Engineer: The starting design is a 67-residue minibinder against the type IV secretion protein DotN from Alphaproteobacteria.

Target: MAYLRISPGISGLSDAGRILSADVHTPQEAMRQKVLERDQHTCRYCGFQSRKYQEVNYIGKQGQSGNADDYACACTFCHQCFHLERVERMQSGAVIWLPEIGQAALHHICRAIYVARISQGPMADAARDALESLLQRKEEAQRRLGTDSPRILATVLQDFLEAKEYRERAGKLKGFRVLPLDRRIIKEGDLEFNQFPQILAYWRSKDGPFGDVPPRRWVNMFYDLRAELNGKKSPPVSE

Binder: MDLKDFFDDFDDEEFFEVFQELLDDPELFQAFKEKVKKYFGNKNYGYFIFFFDFLEALKLSRKFRIR

Structure prediction before any mutation:
């Protein structure tokens, strides 16, 4: 399955720079479920499959909600890339300079980091070190772009580009990424809460996206391979 | 939320050693990728994302910290 391309953008504009009705981002629950089931709860941008906490992203060309074909399942990390004006208030991302790794790949890496960071020991330590390395890339974004703020970037995209320039934003932003953070601040009425801990707990659960292939199975596959290769090696050299 | 998670019988040190071996031995890494591909066949790849994604995180950490 070919994945959709991620071009960081704002809620008010389509990928082509057309003005979108605000309604397109809040489809009816029946439509939302139809899209999620059609896509098998699999992010159309990065391939992350999760039965809970996926979003639907508007991909229609007309700027109005018509049917399920106007929507794609998107994980929270991919979805926020199209809603940059929301990211800073949610504390869910920062702009970094990371030309070495594409946006979708970065989302996979960050999920693995956050899942591994909860454990105790050298794997968790390595996860924390990897995250620090990514966070240090905010400094280079500041130097190159003048900011590491998703809100400031969103303002530029919304207020300082014509439609043609907006369509070409992927080229202008080449090498910059939205680094997903371990926070997702949600406001519901008078309540404000961080949703990310419950998302992460779900990801780690046996009912979550990784439960079908638990850690012990991975280790056993590795040991089986090692035994197979050692049985094939001739003395006196071992590799 | 269910308090049982997929790390219940997980040994952090054991996993780290597996990752280190894969990172230090490109031929072993390639062989492991082929074994995993054979295991999953035509199945949806979403279910093995954690292991290889964490390997990529470790590569990133090594690349940026030492050099």
């Amino acid at each position: 399955m070919a994945y959709l391309r991620i071009s960081p953008g704002i809620s008010g504009l389509s990928d082509a720079g057309r003005i979108l009705s605000a309604d397109v981002h809040t489809p009816q629950e029946a439509m939302r479920q139809k899209v999620l089931e059609r896509d098998q709860h699999t992010c159309r941008y990065c391939g992350f499959q999760s039965r809970k906490y996926q979003e639907v992203n508007y991909i229609g060309k007309q700027g109005q909600s018509g049917n399920a074909d106007d929507y794609a399942c998107a994980c929270t990390f991919c979805h926020q890339c199209f809603h940059l004006e929301r990211v800073e208030r949610m504390q869910s991302g920062a702009v970094i300079w990371l030309p070495e790794i594409g946006q979708a790949a970065l989302h996979h890496i960050c999920r693995a980091i956050y899942v591994a960071r909860i454990s105790q020991g050298p794997m968790a330590d390595a996860a924390r070190d990897a995250l620090e390395s990514l966070l240090q890339r905010k400094e280079e974004a500041q130097r190159r772009l003048g900011t590491d703020s998703p809100r400031i970037l969103a303002t530029v995209l919304q207020d300082f580009l014509e439609a043609k320039e907006y369509r070409e934003r992927a080229g202008k932003l080449k090498g910059f990424r939205v680094l997903p953070l371990d926070r997702r601040i949600i406001k519901e009425g008078d309540l404000e809460f961080n949703q990310f801990p419950q998302i992460l707990a779900y990801w780690r659960s046996k009912d979550g996206p990784f439960g079908d292939v638990p850690p012990r199975r991975w280790v056993n596959m590795f040991y089986d391979l090692r035994a197979e290769l050692n049985g094939k090696k001739s003395p006196p050299v071992s590799e | 939320m269910d308090l049982k998670d997929f790390f219940d019988d997980f040994d952090d040190e054991e996993f780290f050693e597996v990752f280190q071996e894969l990172l230090d031995d490109p031929e072993l890494f390639q062989a492991f990728k082929e074994k995993v591909k054979k295991y999953f066949g035509n199945k949806n790849y979403g279910y093995f994302i954690f292991f290889f994604d964490f390997l990529e995180a470790l590569k990133l950490s090594r690349k940026f910290r030492i050099r």

How does it sit?

Analyst: The binder's first two helices cover a hydrophobic target face around Trp218, Phe222 and Leu225, while helix 3 lies across the target helices carrying Ala112 and Ala130. Binder Asp12 hydrogen-bonds to the turn around target Met123, and the binder's opening loop meets target Arg204. These structures and all the shifts in binding are predictions, not measurements.

Engineer: With that as the working design, what does D9Q/L58V do?

Analyst: Predicted affinity is lower. Binder Asp9, in the opening loop, only grazes target Arg216, as Leu58 in helix 3 does target Ala126. The mutant cannot be placed reliably, and such light contacts don't explain the loss.

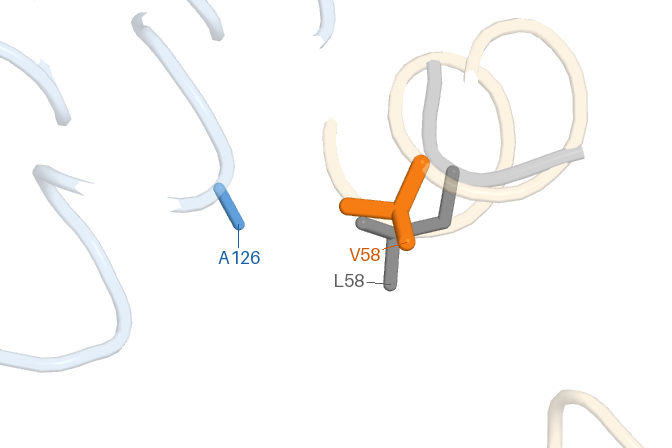
L58V near target Ala126, with the old side chain gray, the new one orange and the target blue. Only one of the repeated predictions is pictured each time, with dashes for its possible hydrogen bonds; some don't hold up in repeat predictions, and the text doesn't count them.

Engineer: What about F6L/E14D?

Analyst: That is expected to reduce affinity. In the binder's loop, Leu6 lacks the ring's packing against target Phe210, Pro214 and Pro215, and the loop's bonds to target Arg204 go. In helix 1, Asp14 loses glutamate's salt bridge to target Arg216 and hydrogen bond to Tyr223, probably through shorter reach. Either mutation could be responsible.

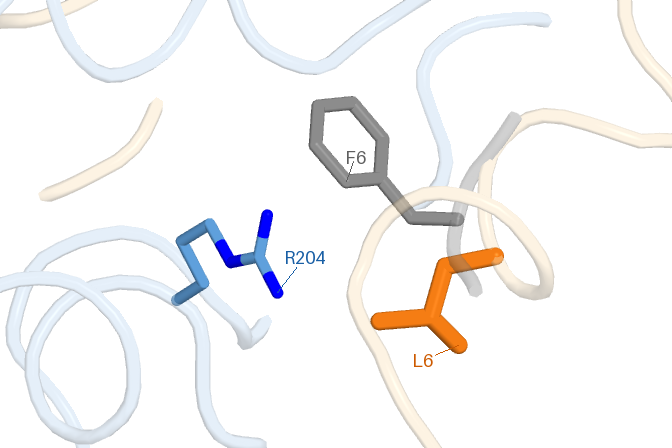
F6L near target Arg204, with the old binder overlaid on the new pose.

Engineer: And F7H/F50Y/D53Y?

Analyst: Predicted binding is reduced. In helix 3, Tyr50 stays against target Ala112 and Val115, and Tyr53 adds target Ala105 and Ile109. But the loop's His7 gives up packing on target Val115 and Pro215, and binder Asp5 loses its salt bridge. A loosened loop may outweigh the added contacts.

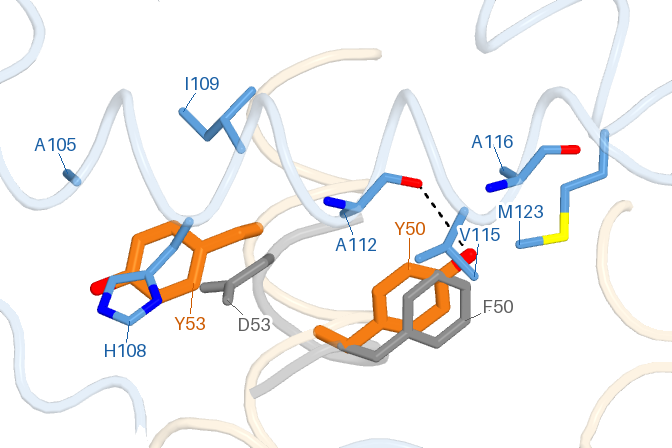
F50Y/D53Y with target His108, Ile109, Ala112 and Val115.

Engineer: How does F19K/F52Y/L58Y fare?

Analyst: Predicted affinity is much lower, and no dependable pose emerges. In the working design, Phe19 of helix 1 rests on target Met123, and Phe52 of helix 3 on target Trp218. Adding charge, hydroxyls and bulk to these hydrophobic positions could disturb the interface or the binder's own fold.

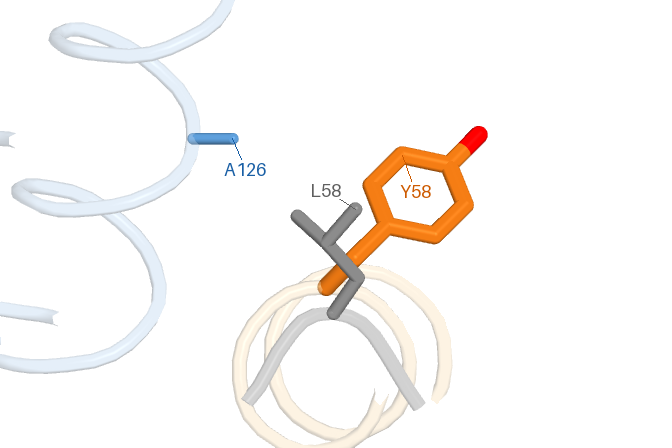
L58Y beside target Ala126.

Engineer: What happens with F50I/F64Q?

Analyst: Predicted binding is about unchanged, so the working design stays. Both are in helix 3. Ile50 keeps target Ala112 and Val115, trading Ala116 and Phe210 for Trp218. Gln64 keeps target Ser133 but leaves Leu98 and Arg137. Neither ring seems essential.

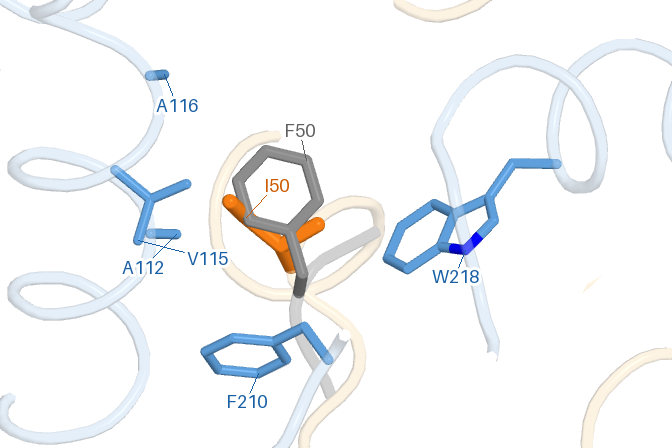
F50I among target Ala112, Val115, Phe210 and Trp218.

Engineer: And F48L/F51W/F64M?

Analyst: Predicted affinity is similar, and the mutant is not adopted. Along helix 3, Leu48 and Trp51 still meet target Trp218, while Met64 keeps the old ring's partners and adds target Leu134. These sites appear to accept other hydrophobic shapes, though lost loop bonds to target Arg204 could mask a gain.

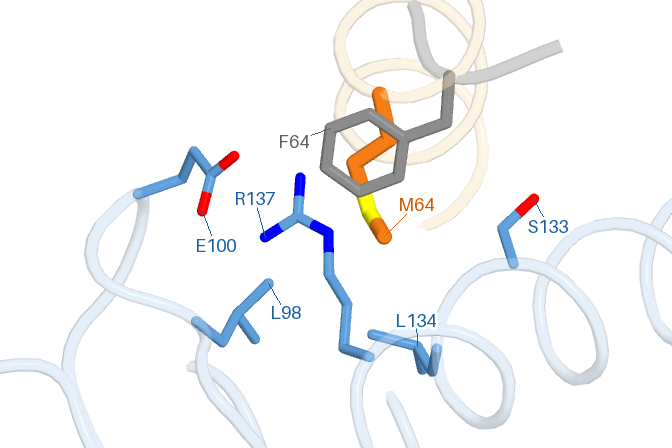
F64M with target Leu98, Ser133, Leu134 and Arg137.

Engineer: What does D12N/E13L do?

Analyst: It is expected to reduce affinity. At the start of helix 1, Asp12 hydrogen-bonds to target Ser119 and the backbone of Met123 and Ala124, while binder Glu13 lies against target Pro122. A carboxylate suits backbone NH groups, and neutral asparagine may serve less well, but the mutant's pose is too uncertain to tell.

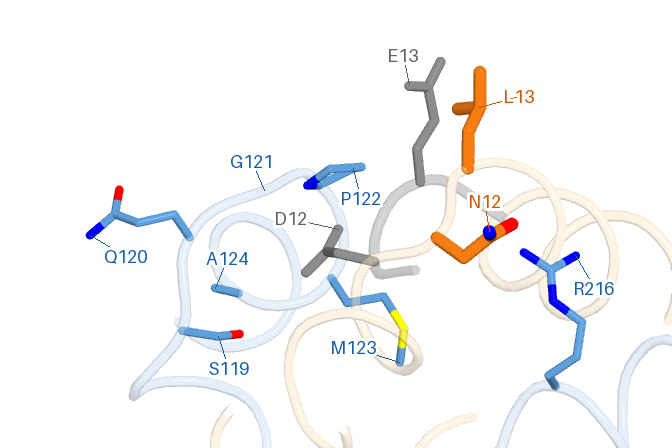
D12N/E13L beside target residues Ser119 through Ala124.

Engineer: How about D12K/F52N?

Analyst: Predicted affinity is lower. Binder Lys12 loses the whole network at that turn, plausibly because its positive tip cannot accept hydrogen bonds. The small, polar Asn52 also comes away from target Trp218, so the two effects cannot be separated.

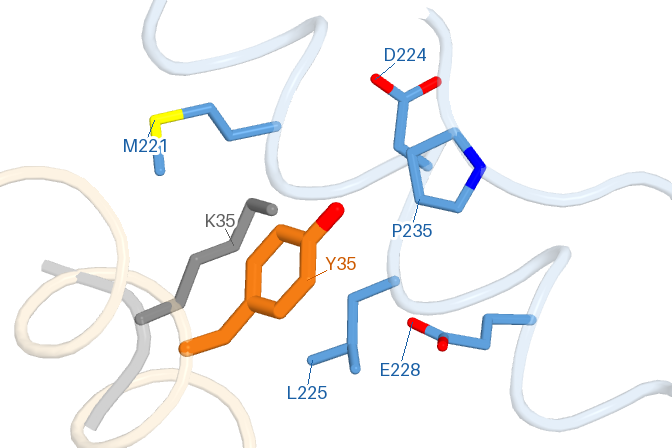
D12K with target Ser119, Met123 and Ala124.

Engineer: And D2E/K35Y?

Analyst: Predicted binding holds level, so neither is kept. Glu2, near the binder's terminus, just brushes target Asp207. In helix 2, Tyr35 covers target Met221 and Leu225 as lysine does, while binder Leu28 and Ala31 slip off Leu225. The ring seems to add little.

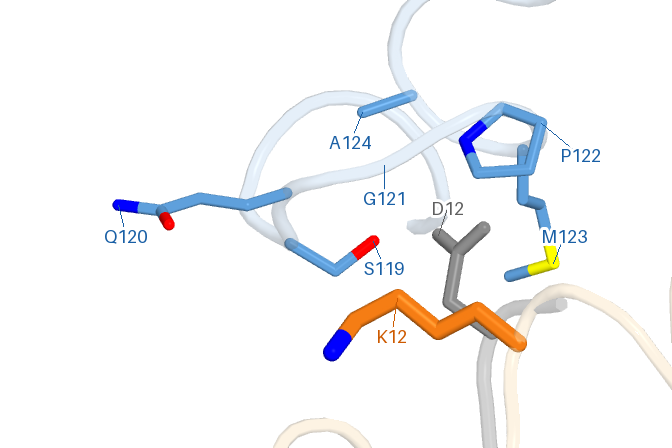
K35Y near target Met221 and Leu225.

Engineer: What about E21T/F32Y?

Analyst: No real change in affinity is expected, and the working design stands. Thr21 in helix 1 drops the salt bridge to target Arg226. Tyr32 in helix 2 retains the ring's packing and adds a hydrogen bond to the backbone of target Trp218. These may cancel, or both may matter little.

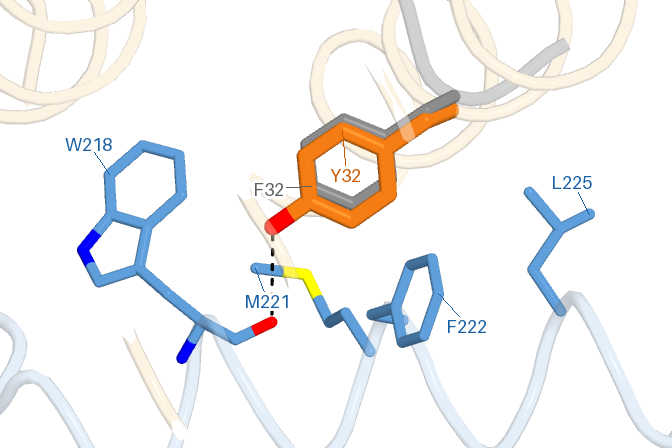
F32Y among target Trp218, Met221, Phe222 and Leu225.

Engineer: How does Y45N/Y47F fare?

Analyst: Predicted affinity is higher, and this becomes the working design. In helix 3, Tyr47 only skims the target, whereas Phe47 settles against target Pro215 and Trp218 and forms a backbone hydrogen bond with Phe210. Removing the hydroxyl may let the ring enter this nonpolar patch. Asn45, in the preceding loop, makes little contact but could contribute.

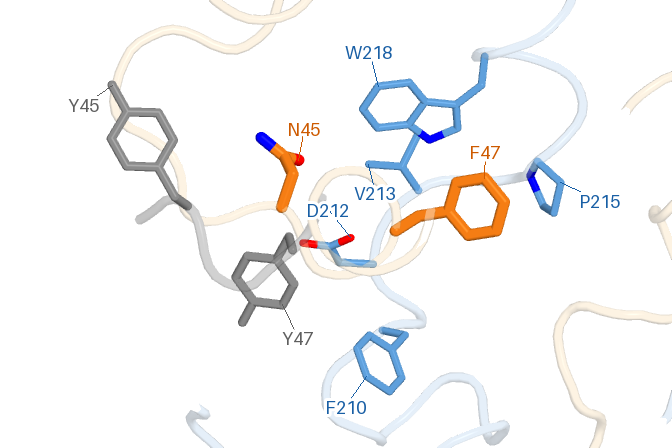
Y45N/Y47F near target Phe210, Pro215 and Trp218, with the old binder overlaid on the new pose.

Engineer: What does F16Y/F47R/F64R do?

Analyst: Predicted binding is reduced. Binder Arg47 and Arg64 form salt bridges with target Asp212 and Asp129, respectively, but the first abandons target Pro215, Trp218 and the backbone bond, and the second leaves target Leu98 and Arg137. Tyr16 in helix 1 loses target Ala126. The new charge pairs apparently don't repay the lost packing.

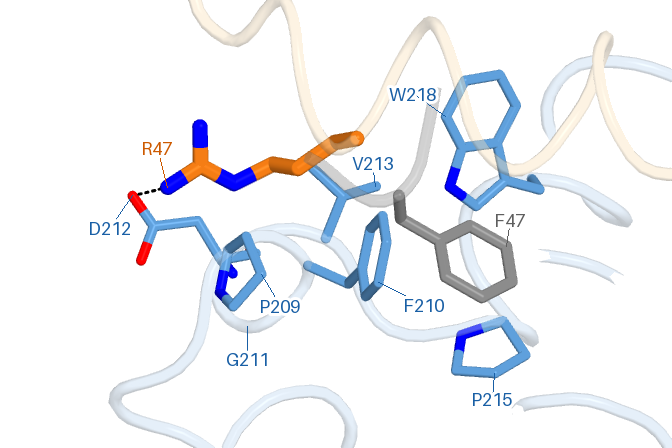
F47R with target Phe210, Asp212, Pro215 and Trp218.

Engineer: And E21K/F54R/F64L?

Analyst: That is expected to reduce affinity sharply, with no trustworthy pose. Phe54 in helix 3 normally fills a hydrophobic patch of target Ala112, Ile113, Ala116, Met123 and Ala127, where burying arginine is probably costly. Binder Lys21 might also repel target Arg226. Positions 21 and 64 tolerate some other changes, making F54R the likeliest cause, though it is not isolated.

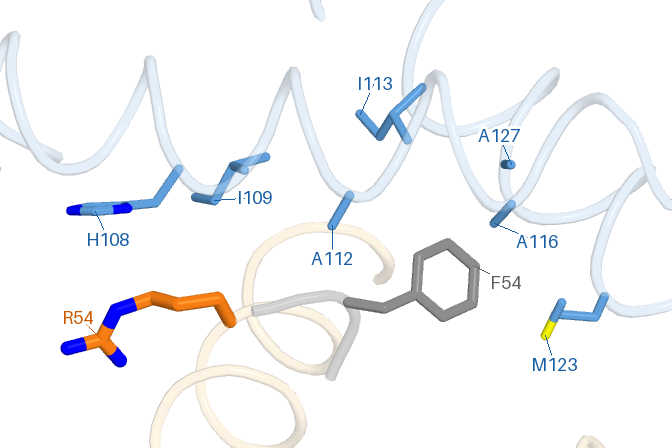
F54R overlaid on the earlier pose, among target Ala112, Ile113, Ala116, Met123 and Ala127.

Engineer: What happens with F10V/I49W/R65K?

Analyst: Predicted binding is improved, and all three join the working design. The loop's smaller Val10 keeps target Pro215 and exchanges Met123 for Arg216, while binder Phe15 takes up Met123. In helix 3, Trp49 reaches target Val213 and Trp218, and Lys65 meets target Asp129. Broader hydrophobic cover may help, but the credit can't be divided.

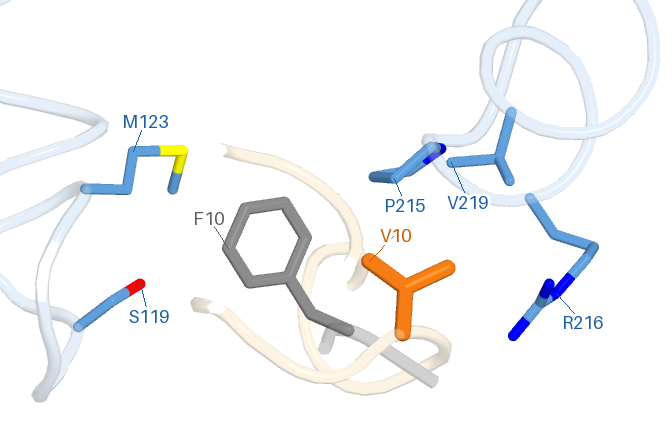
F10V near target Met123, Pro215 and Arg216.

Engineer: How about V18I/S61D?

Analyst: The pair is expected to enhance affinity and is carried forward. Ile18 in helix 1 touches target Val219 and Phe222 as valine does, perhaps filling the space better. Asp61 in helix 3 stays against target Ala130 and gains a hydrogen bond to Ser133, plausibly by reaching farther than serine.

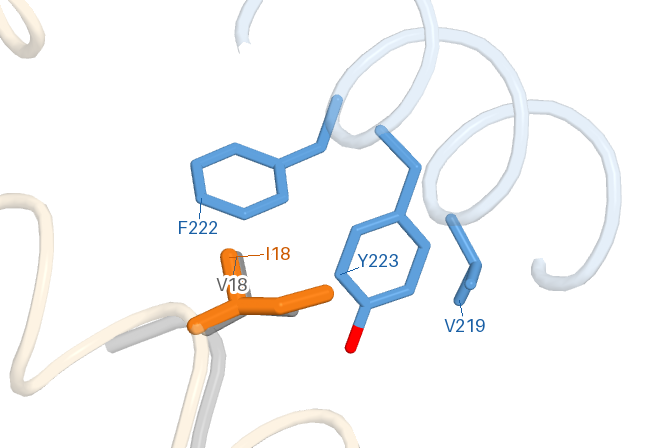
V18I beside target Val219, Phe222 and Tyr223.

Engineer: Which design is best overall?

Analyst: The one carrying F10V/V18I/Y45N/Y47F/I49W/S61D/R65K. Its predicted binding is greatly improved over the start, and its interface is modelled with confidence, although binder Trp49 and Lys65 no longer show steady contacts.

Final sequence: MDLKDFFDDVDDEEFFEIFQELLDDPELFQAFKEKVKKYFGNKNNGFFWFFFDFLEALKLDRKFKIR

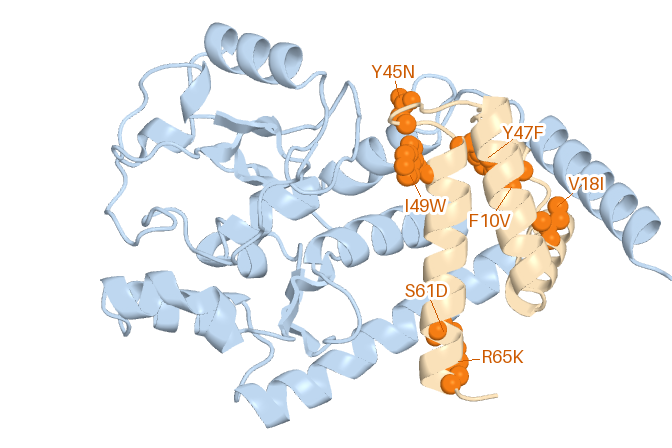
The final complex, with the target pale blue, the binder pale orange and the mutated side chains as orange spheres.

Engineer: So what does this target want from a binder?

Analyst: The predictions favor broad hydrophobic cover with a few well-placed polar anchors. On the binder, that means Phe54 in the alanine-rich patch, nonpolar or aromatic side chains at 32, 47, 48, 51 and 52 around target Trp218, and a branched hydrophobic one at 18. They also favor binder Asp12 at the target's turn, Glu14 reaching target Arg216, Asp61 beside target Ser133, and phenylalanines at 6 and 7 holding the opening loop. Binder positions 35, 50 and 64 look more permissive.

They disfavor charge at binder positions 19, 47 and 54, more polar residues at 52, replacing Asp12 or Leu58, and trading packing for salt bridges. Every mutant combines mutations, so each single-position preference remains an inference.